# Mutating a minibinder against penicillin amidase

The target is penicillin amidase from Prochlorococcus, possibly a single domain of it.

Target sequence: MIRSLLLLQLILTSLPVDARPELGVEENKENSTEITRDTEMINLGRDIGWIDATCSWFGWGHLSLENTKTSISVITEEIEKEHGADMYAWVIERTAKRYPSCKLGLPSL

Starting binder: MFNFEKFEKITDFVSKILNQFGEELSGGSSFSKEGFKKIKKVIKKQIKKEDDPFIVAYLVSTLDAIKHLRKLSKN

Computed backbone of the complex, before any changes:
Amino acid sequence: MIRSLLLLQLILTSLPVDARPELGVEENKENSTEITRDTEMINLGRDIGWIDATCSWFGWGHLSLENTKTSISVITEEIEKEHGADMYAWVIERTAKRYPSCKLGLPSL
Amino acid sequence: MFNFEKFEKITDFVSKILNQFGEELSGGSSFSKEGFKKIKKVIKKQIKKEDDPFIVAYLVSTLDAIKHLRKLSKN
Repeated sequence: MIRSLLLLQLILTSLPVDARPELGVEENKENSTEITRDTEMINLGRDIGWIDATCSWFGWGHLSLENTKTSISVITEEIEKEHGADMYAWVIERTAKRYPSCKLGLPSL
Repeated sequence: MFNFEKFEKITDFVSKILNQFGEELSGGSSFSKEGFKKIKKVIKKQIKKEDDPFIVAYLVSTLDAIKHLRKLSKN
């Protein structure tokens, strides 16, 4: 049903959850190390893209600080769990550098 | 391999596009359907040029986030 497809698309676009991007066929090779790394990089790219867009909206005054903090906190928590503390710190530092106003919405290191 | 140089160029490109069409329509609204369509068209063209899954995911995520943020900003 067309409604079901729209709902699925909205869920994928409105949630920074562990929904794997439907970008490619990672199962062509059953090398678990290669498959795991591709999935990790896809998830990281998705998460950083969401953070950057959120900070752009906040910088333009179109998103409240509270909503900015909430969205970023959820995403960076997942980054720390999946990629570790060094990647978490790197993402926060690069985001603060690119979006100085967004620093108010970033977790403390 | 994570290519920081290419990623920096891609994020600069995305920032320029968002500022151009967001700022261009901010006199009226960066949330206009027309502004979003322009951003979507340009970014989808870039996605077709990319073969790095990380870069593709970043670009796709940018589009998905913009759709969501546009809805939130209208409330």

All structures and binding effects here are computer predictions, not measurements.

## Round 1

The binder receives Phe2Ile, Phe4Val and Ala65Tyr. Both phenylalanines rest on target Trp90, Phe2 also on Met41, while Ala65 meets target Trp50. Would this variant hold the target more firmly?

Prediction: No, about as firmly, so the starting binder remains the working design. Ile2 contacts target Leu44, Met87 and Trp90, Val4 only grazes Trp90, and Tyr65 adds target Ala53. The pose shifts and binder Ile66 leaves target Trp57, so gains and losses may cancel.

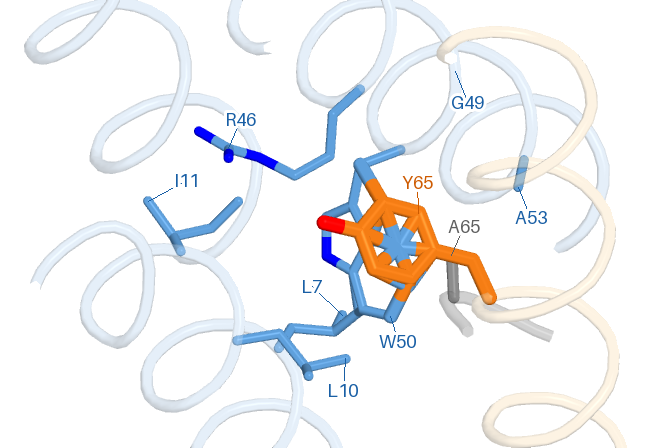
Ala65Tyr near target Trp50 and Ala53, with the old side chain gray, the new one orange and target residues blue. The close-ups each come from a single predicted structure, whose polar contacts are dashed; only those that persist from model to model count as bonds in the text.

## Round 2

Next come Phe31Leu, His68Asn and Leu69Tyr. On the target, Phe31 touches Trp57, His68 touches Trp50, and Leu69 meets Ala53, Trp57 and Leu63. How does the variant stack up against the working design?

Prediction: Roughly level, and it is set aside. Leu31 nearly loses target Trp57, while Asn68 keeps Trp50. Tyr69 hydrogen-bonds to target Trp50 and Thr54, perhaps offsetting the lost aromatic packing.

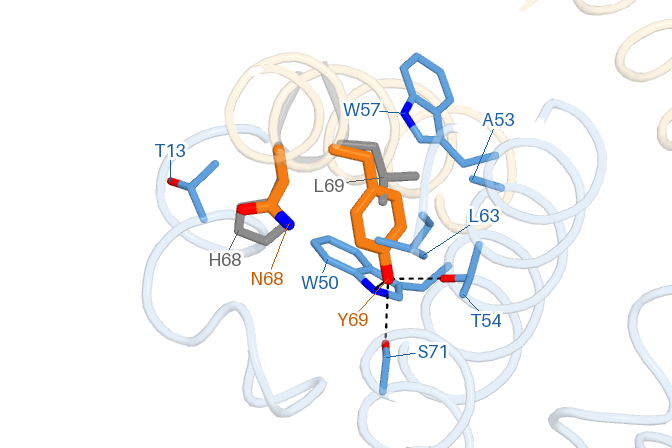
Leu69Tyr and His68Asn with target Trp50, Thr54, Trp57 and Leu63.

## Round 3

The mutations are Phe7Asn and Asn19Thr. Phe7 sits against target Ile48, Trp90 and Arg94, and Asn19 brushes target Trp60. Would one anticipate weaker binding?

Prediction: Yes, much weaker, and both are dropped. Asn7 retains just a faint contact with target Trp90, while Thr19 still brushes Trp60. A small polar side chain probably cannot cover the greasy patch that the ring occupies.

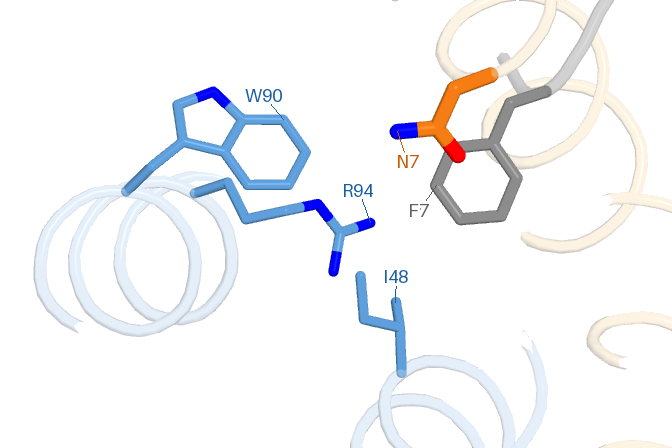
Phe7Asn with target Ile48, Trp90 and Arg94.

## Round 4

Helix 3 takes Ala57Leu, Arg70Leu and Lys71Tyr. Ala57 lies against target Ile42 and Gly45, Arg70 skims target Trp57, and Lys71 has no lasting contact. Does binding go up, go down or stay flat?

Prediction: Down sharply, so none is kept. Leu70 settles on target Trp57 and Tyr71 stays clear, but Leu57 loses target Gly45. A glycine lets helices approach closely, and leucine may wedge them apart.

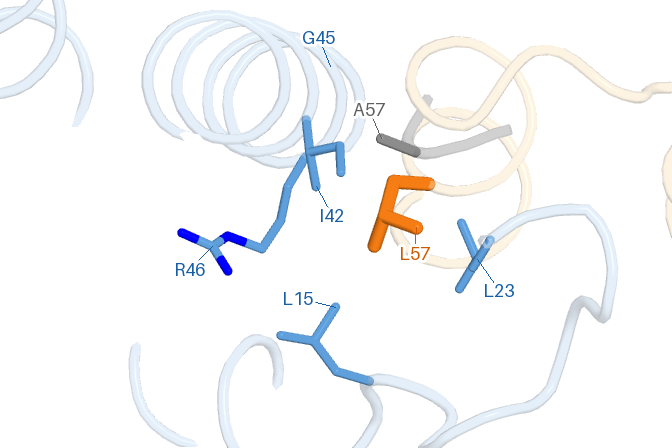
Ala57Leu with target Ile42, Gly45 and Arg46.

## Round 5

Phe2Val alters the N-terminal residue lying on target Met41 and Trp90, and Thr11Ala removes a hydroxyl that hydrogen-bonds to target Arg98. Would the binder hold on more firmly?

Prediction: Yes, and this becomes the working design. Val2 only grazes target Met41 and Leu44, as Ala11 does Arg94 and Arg98. The pose shifts, and binder Ser15 moves its hydrogen bond from target Arg98 to Tyr99. Smaller side chains may allow better seating, but the contacts do not clearly explain the gain.

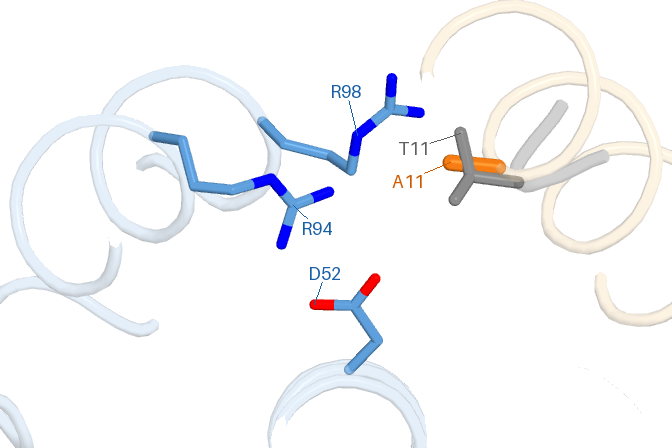
Thr11Ala with target Asp52, Arg94 and Arg98.

## Round 6

Phe4Trp is paired with Tyr58Phe. Phe4 touches target Trp90, while Tyr58 lies along target Gly45, Ile48 and Gly49 and both touches and hydrogen-bonds to Asp52. Where does the variant stand against the working design?

Prediction: Behind it, so both are discarded. Trp4 adds target Met87, but Phe58 loses Asp52 altogether. The missing hydroxyl is the likelier cause, since it supplies a hydrogen bond to that carboxylate.

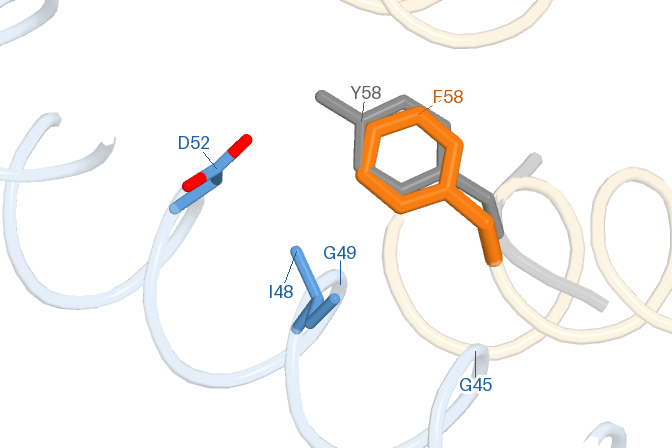
Tyr58Phe with target Gly45, Ile48, Gly49 and Asp52.

## Round 7

This round combines Phe7Val, Phe54Trp and Ser73Gln. On the target, Phe7 covers Ile48, Trp90 and Arg94, Phe54 covers Leu44, Gly45 and Ile48, and Ser73 hydrogen-bonds to Trp57. Should one expect poorer binding?

Prediction: Yes, far poorer, and the working design stands. Val7 scarcely reaches target Ile48, Trp54 moves to Met41 and Leu44, and Gln73 bonds to His62 instead. Uncovering target Ile48 from both sides plausibly does the damage.

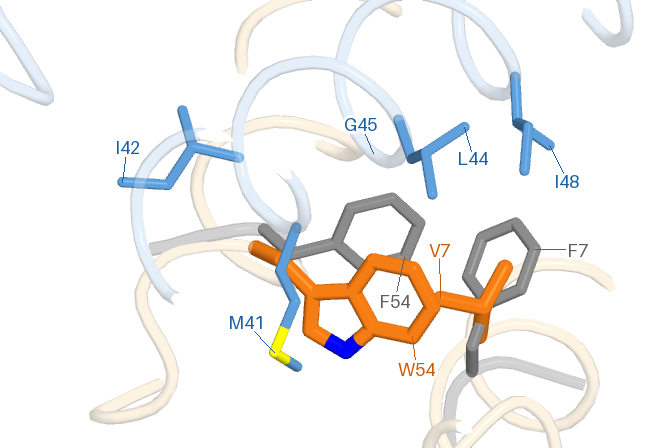
Phe54Trp and Phe7Val near target Met41, Leu44 and Ile48, with the old binder laid onto the new pose.

## Round 8

Ser26Ala changes a loop residue with no stable target contact, and Ala57Leu enlarges the residue facing target Ile42 and Gly45. For binding, is it up, down or flat?

Prediction: Steeply down, and neither is retained. Ala26 stays off the target, while Leu57 trades target Gly45 for Arg46. With its companion mutation outside the interface, crowding at binder position 57 is the likely explanation.

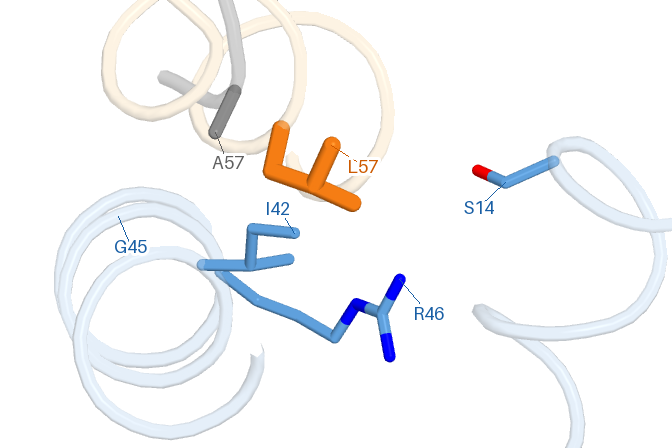
Ala57Leu beside target Ile42, Gly45 and Arg46.

## Round 9

The binder takes Phe7Tyr, Ser26Arg and Leu69Ile. Phe7 meets target Ile48, Trp90 and Arg94, Ser26 has no steady partner, and Leu69 meets target Ala53, Trp57 and Leu63. Would the grip be firmer?

Prediction: No, much looser, so all are dropped. Tyr7 hydrogen-bonds to target Arg94 and Arg26 reaches Trp60, but Ile69 loses Leu63 and the backbone hydrogen bond to Trp57. The pose shifts. Either the added hydroxyl or isoleucine's different branching could disturb the fit.

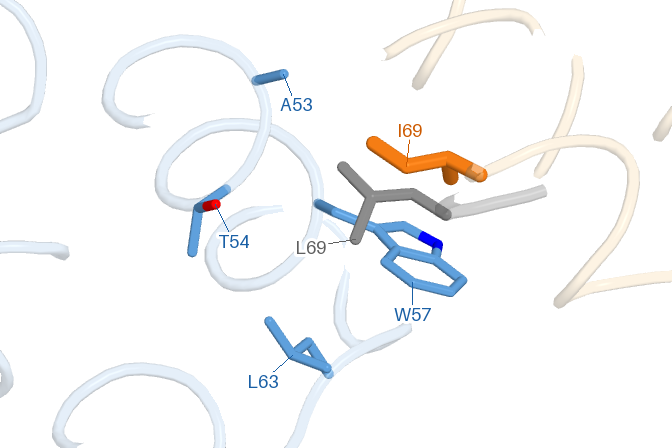
Leu69Ile with target Ala53, Thr54, Trp57 and Leu63.

## Round 10

Here Phe7Tyr joins Glu23Asp and Phe54Gln. Phe7 contacts target Ile48, Trp90 and Arg94, Phe54 contacts Leu44, Gly45 and Ile48, and Glu23 has no lasting contact. How does this compare with the working design?

Prediction: It falls behind and is discarded. Tyr7 leaves target Trp90 and Arg94 and hydrogen-bonds to the Gly45 backbone. Gln54 touches only target Met41, and Asp23 remains free. Polar groups seem poorly suited to this hydrophobic patch.

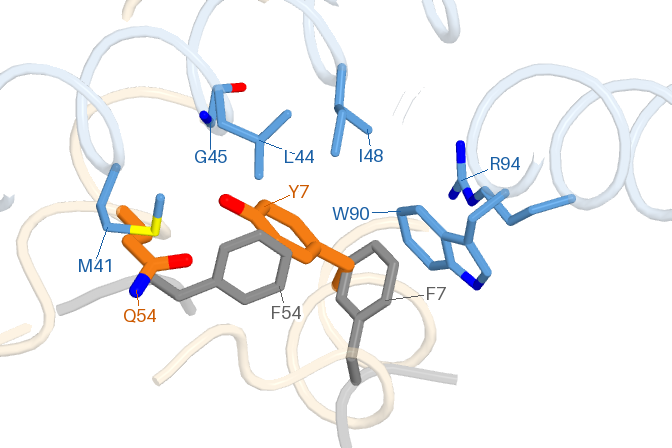
Phe7Tyr and Phe54Gln with target Met41, Gly45, Ile48 and Trp90.

## Round 11

The mutations are Phe54Ile, Ser61Asp and Ile66Phe. Phe54 rests on target Leu44, Gly45 and Ile48, Ser61 hydrogen-bonds to the backbone of target Arg46 and Trp50, and Ile66 touches target Trp57. Would one anticipate weaker binding?

Prediction: Yes, by a wide margin, and none carries forward. Phe66 spreads over target Ala53, Trp57 and Trp60, but Ile54 meets only Met41 and Asp61 loses serine's hydrogen bonds. A charge pressed against the target helix may be costly, adding to the lost packing.

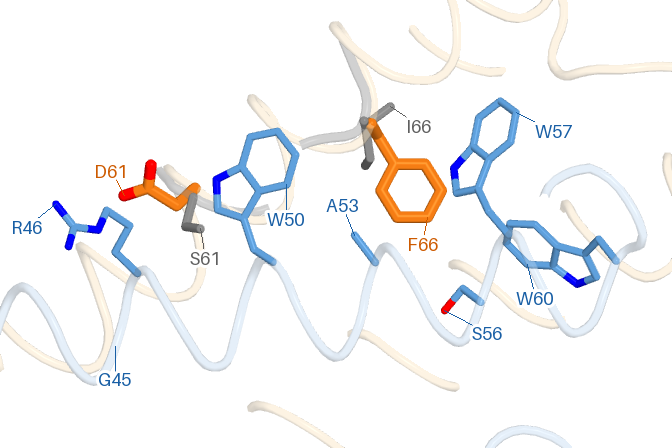
Ser61Asp and Ile66Phe with target Arg46, Trp50, Trp57 and Trp60.

## Round 12

Phe54Met replaces the ring on target Leu44, Gly45 and Ile48, and Ala65Leu enlarges the residue on target Trp50. What happens to binding: up, down or flat?

Prediction: Down, leaving the working design unchanged. The pose shifts, with Met54 on target Met41 and Leu44, and Leu65 on Ala53 in place of Trp50. Both remain hydrophobic, so shape is probably the problem.

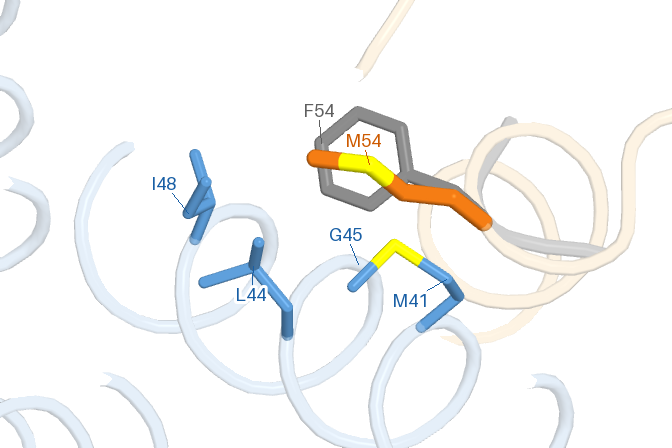
Phe54Met with target Met41, Leu44, Gly45 and Ile48.

## Round 13

The binder receives Ile39Phe, Pro53Lys and Val60Lys. Only Pro53, early in helix 3, has a steady target contact, with Ile42. Would this variant hold on more tightly?

Prediction: Yes, and all three enter the working design. Lys53 forms a salt bridge with target Asp38, while Phe39 and Lys60 stay off the target. Binder Ile66 gains target Ala53, and binder Ser15 loses its bond to Tyr99. The charge pair is the most evident explanation, though it is not tested alone.

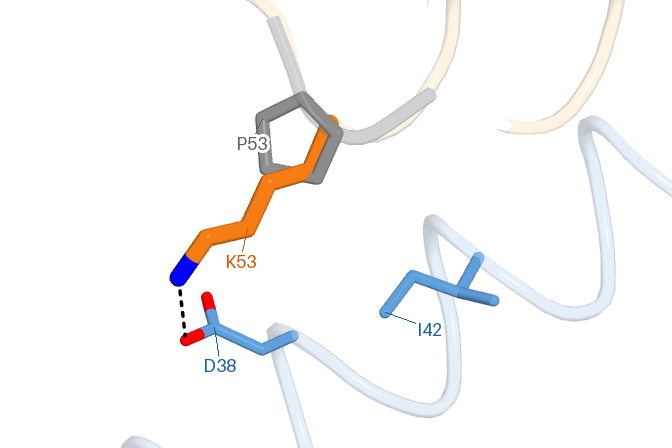
Pro53Lys with target Asp38 and Ile42.

## Round 14

Next are Val2Phe, Phe54Leu and Ile66Ala. Val2 brushes target Met41 and Leu44, Phe54 now covers those plus Gly45 and Ile48, and Ile66 meets target Ala53 and Trp57. How does the variant measure up to the working design?

Prediction: About even, and it is not adopted. Phe2 reaches target Trp90, Leu54 gives up only Ile48, and Ala66 keeps Trp57. Leucine may be tolerated because it still covers target Gly45, unlike the earlier replacements at binder position 54.

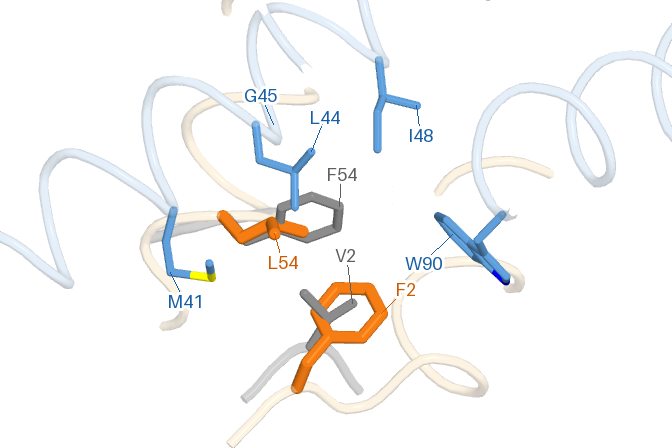
Phe54Leu and Val2Phe with target Met41, Gly45, Ile48 and Trp90.

## Round 15

Val2Phe and Phe54Leu, both facing the target's Met41 and Leu44, now accompany Ser73Gln, which replaces a hydrogen-bond partner of target Trp57. Should one expect binding to weaken?

Prediction: No, it is comparable, and the working design stays. Phe2 contacts target Met87 and Trp90, Leu54 again keeps Gly45 but not Ile48, and Gln73 hydrogen-bonds to Trp57 and His62. This suggests that Ser73Gln is not the main liability in round 7.

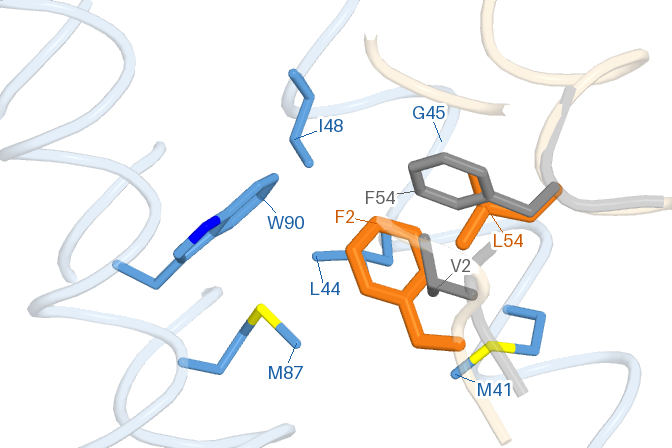
Phe54Leu and Val2Phe with target Leu44, Gly45, Met87 and Trp90.

## Round 16

This round combines Glu8Arg, Phe54Leu and Ala57Leu. Glu8 forms salt bridges with target Arg94 and Arg98, while Phe54 and Ala57 both lie against target Gly45. Is binding up, down or flat?

Prediction: Far down, and the variant is dropped. No reliable binding pose emerges, so new contacts cannot be assigned. Arg8 would plausibly repel the target's arginines, and Leu57 may again crowd the helices.

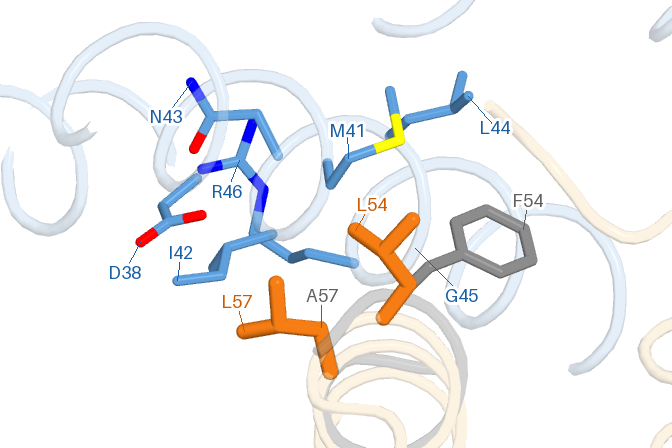
Phe54Leu and Ala57Leu near target Met41, Ile42 and Gly45, with the variant laid onto the earlier design's pose.

## Round 17

Gln20Glu changes a residue with no steady target contact, and Thr62Val one that just grazes target Gly49. Would the binder hold on more firmly?

Prediction: No, about as firmly, so neither is kept. Glu20 stays free and Val62 rests on target Gly49. Valine closely matches threonine in shape, which probably explains how little changes.

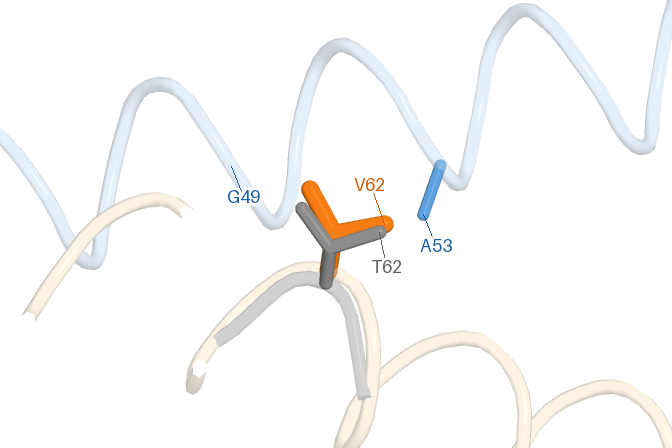
Thr62Val with target Gly49 and Ala53.

## Round 18

The mutations are Asp12Gln, Asp64Val and Ala65Phe. Asp12 forms a salt bridge with target Arg98, Asp64 skims target Trp50, and Ala65 sits against it. How does the variant stack up against the working design?

Prediction: Far behind, and it is discarded. Gln12 touches target Arg98 without a salt bridge, and Val64 loses contact. Phe65 reaches target Leu7, Trp50, Ala53 and Thr54, while binder His68 leaves Trp50. Since tyrosine is tolerated at position 65 in round 1, bulk alone is a doubtful explanation, and the lost charge pair may matter more.

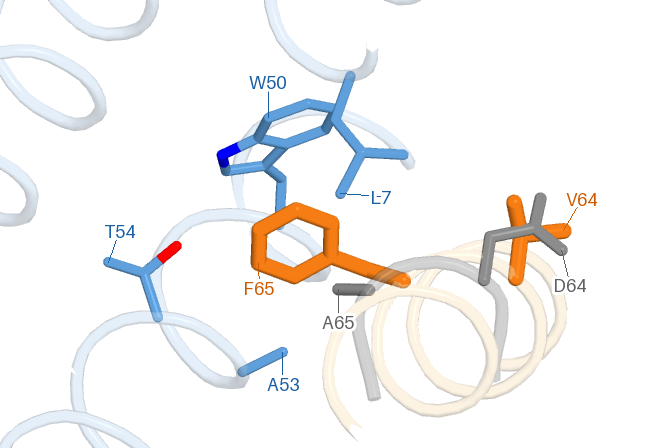
Ala65Phe and Asp64Val with target Leu7, Trp50, Ala53 and Thr54.

## The resulting design

The best design comes from round 13 and carries Phe2Val, Thr11Ala, Ile39Phe, Pro53Lys and Val60Lys. It is predicted to bind better than the starting binder, with a confidently modelled interface.

Final sequence: MVNFEKFEKIADFVSKILNQFGEELSGGSSFSKEGFKKFKKVIKKQIKKEDDKFIVAYLKSTLDAIKHLRKLSKN

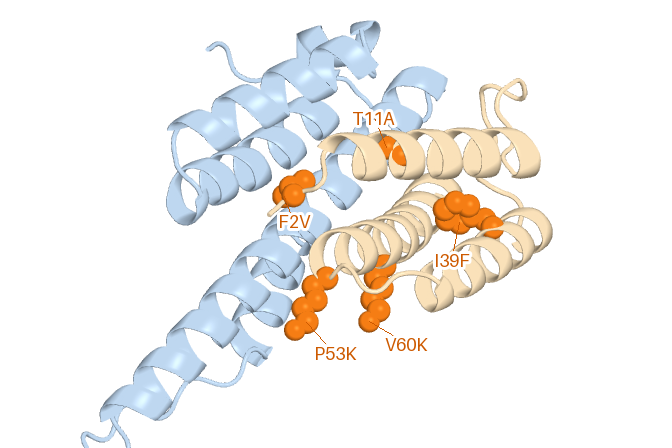
The final complex, with the target pale blue, the binder pale orange and side chains that differ from the start as orange spheres.

## What the predictions favor

The predictions favor binder helix 3 lying close against target Gly45 and Gly49, with a small Ala57, a small hydrogen-bonding Ser61, and Tyr58 offering its hydroxyl to target Asp52. Binder Phe7 and Phe54 cover the hydrophobic surface around target Ile48, with leucine a tolerable substitute at 54. Farther along, binder Leu69 and Ser73 engage target Trp57, and tyrosine and glutamine, respectively, appear acceptable there.

At the edges, the models favor complementary charges: binder Glu8 and Asp12 opposite the target's Arg94 and Arg98, and binder Lys53 opposite target Asp38.

Because mutations are tested in groups, individual effects remain inferences. The predictions argue most consistently against leucine at binder position 57 and against replacing Phe7. They also discourage a charge at 61, removing the Tyr58 hydroxyl, and giving up the acids at 8 and 12.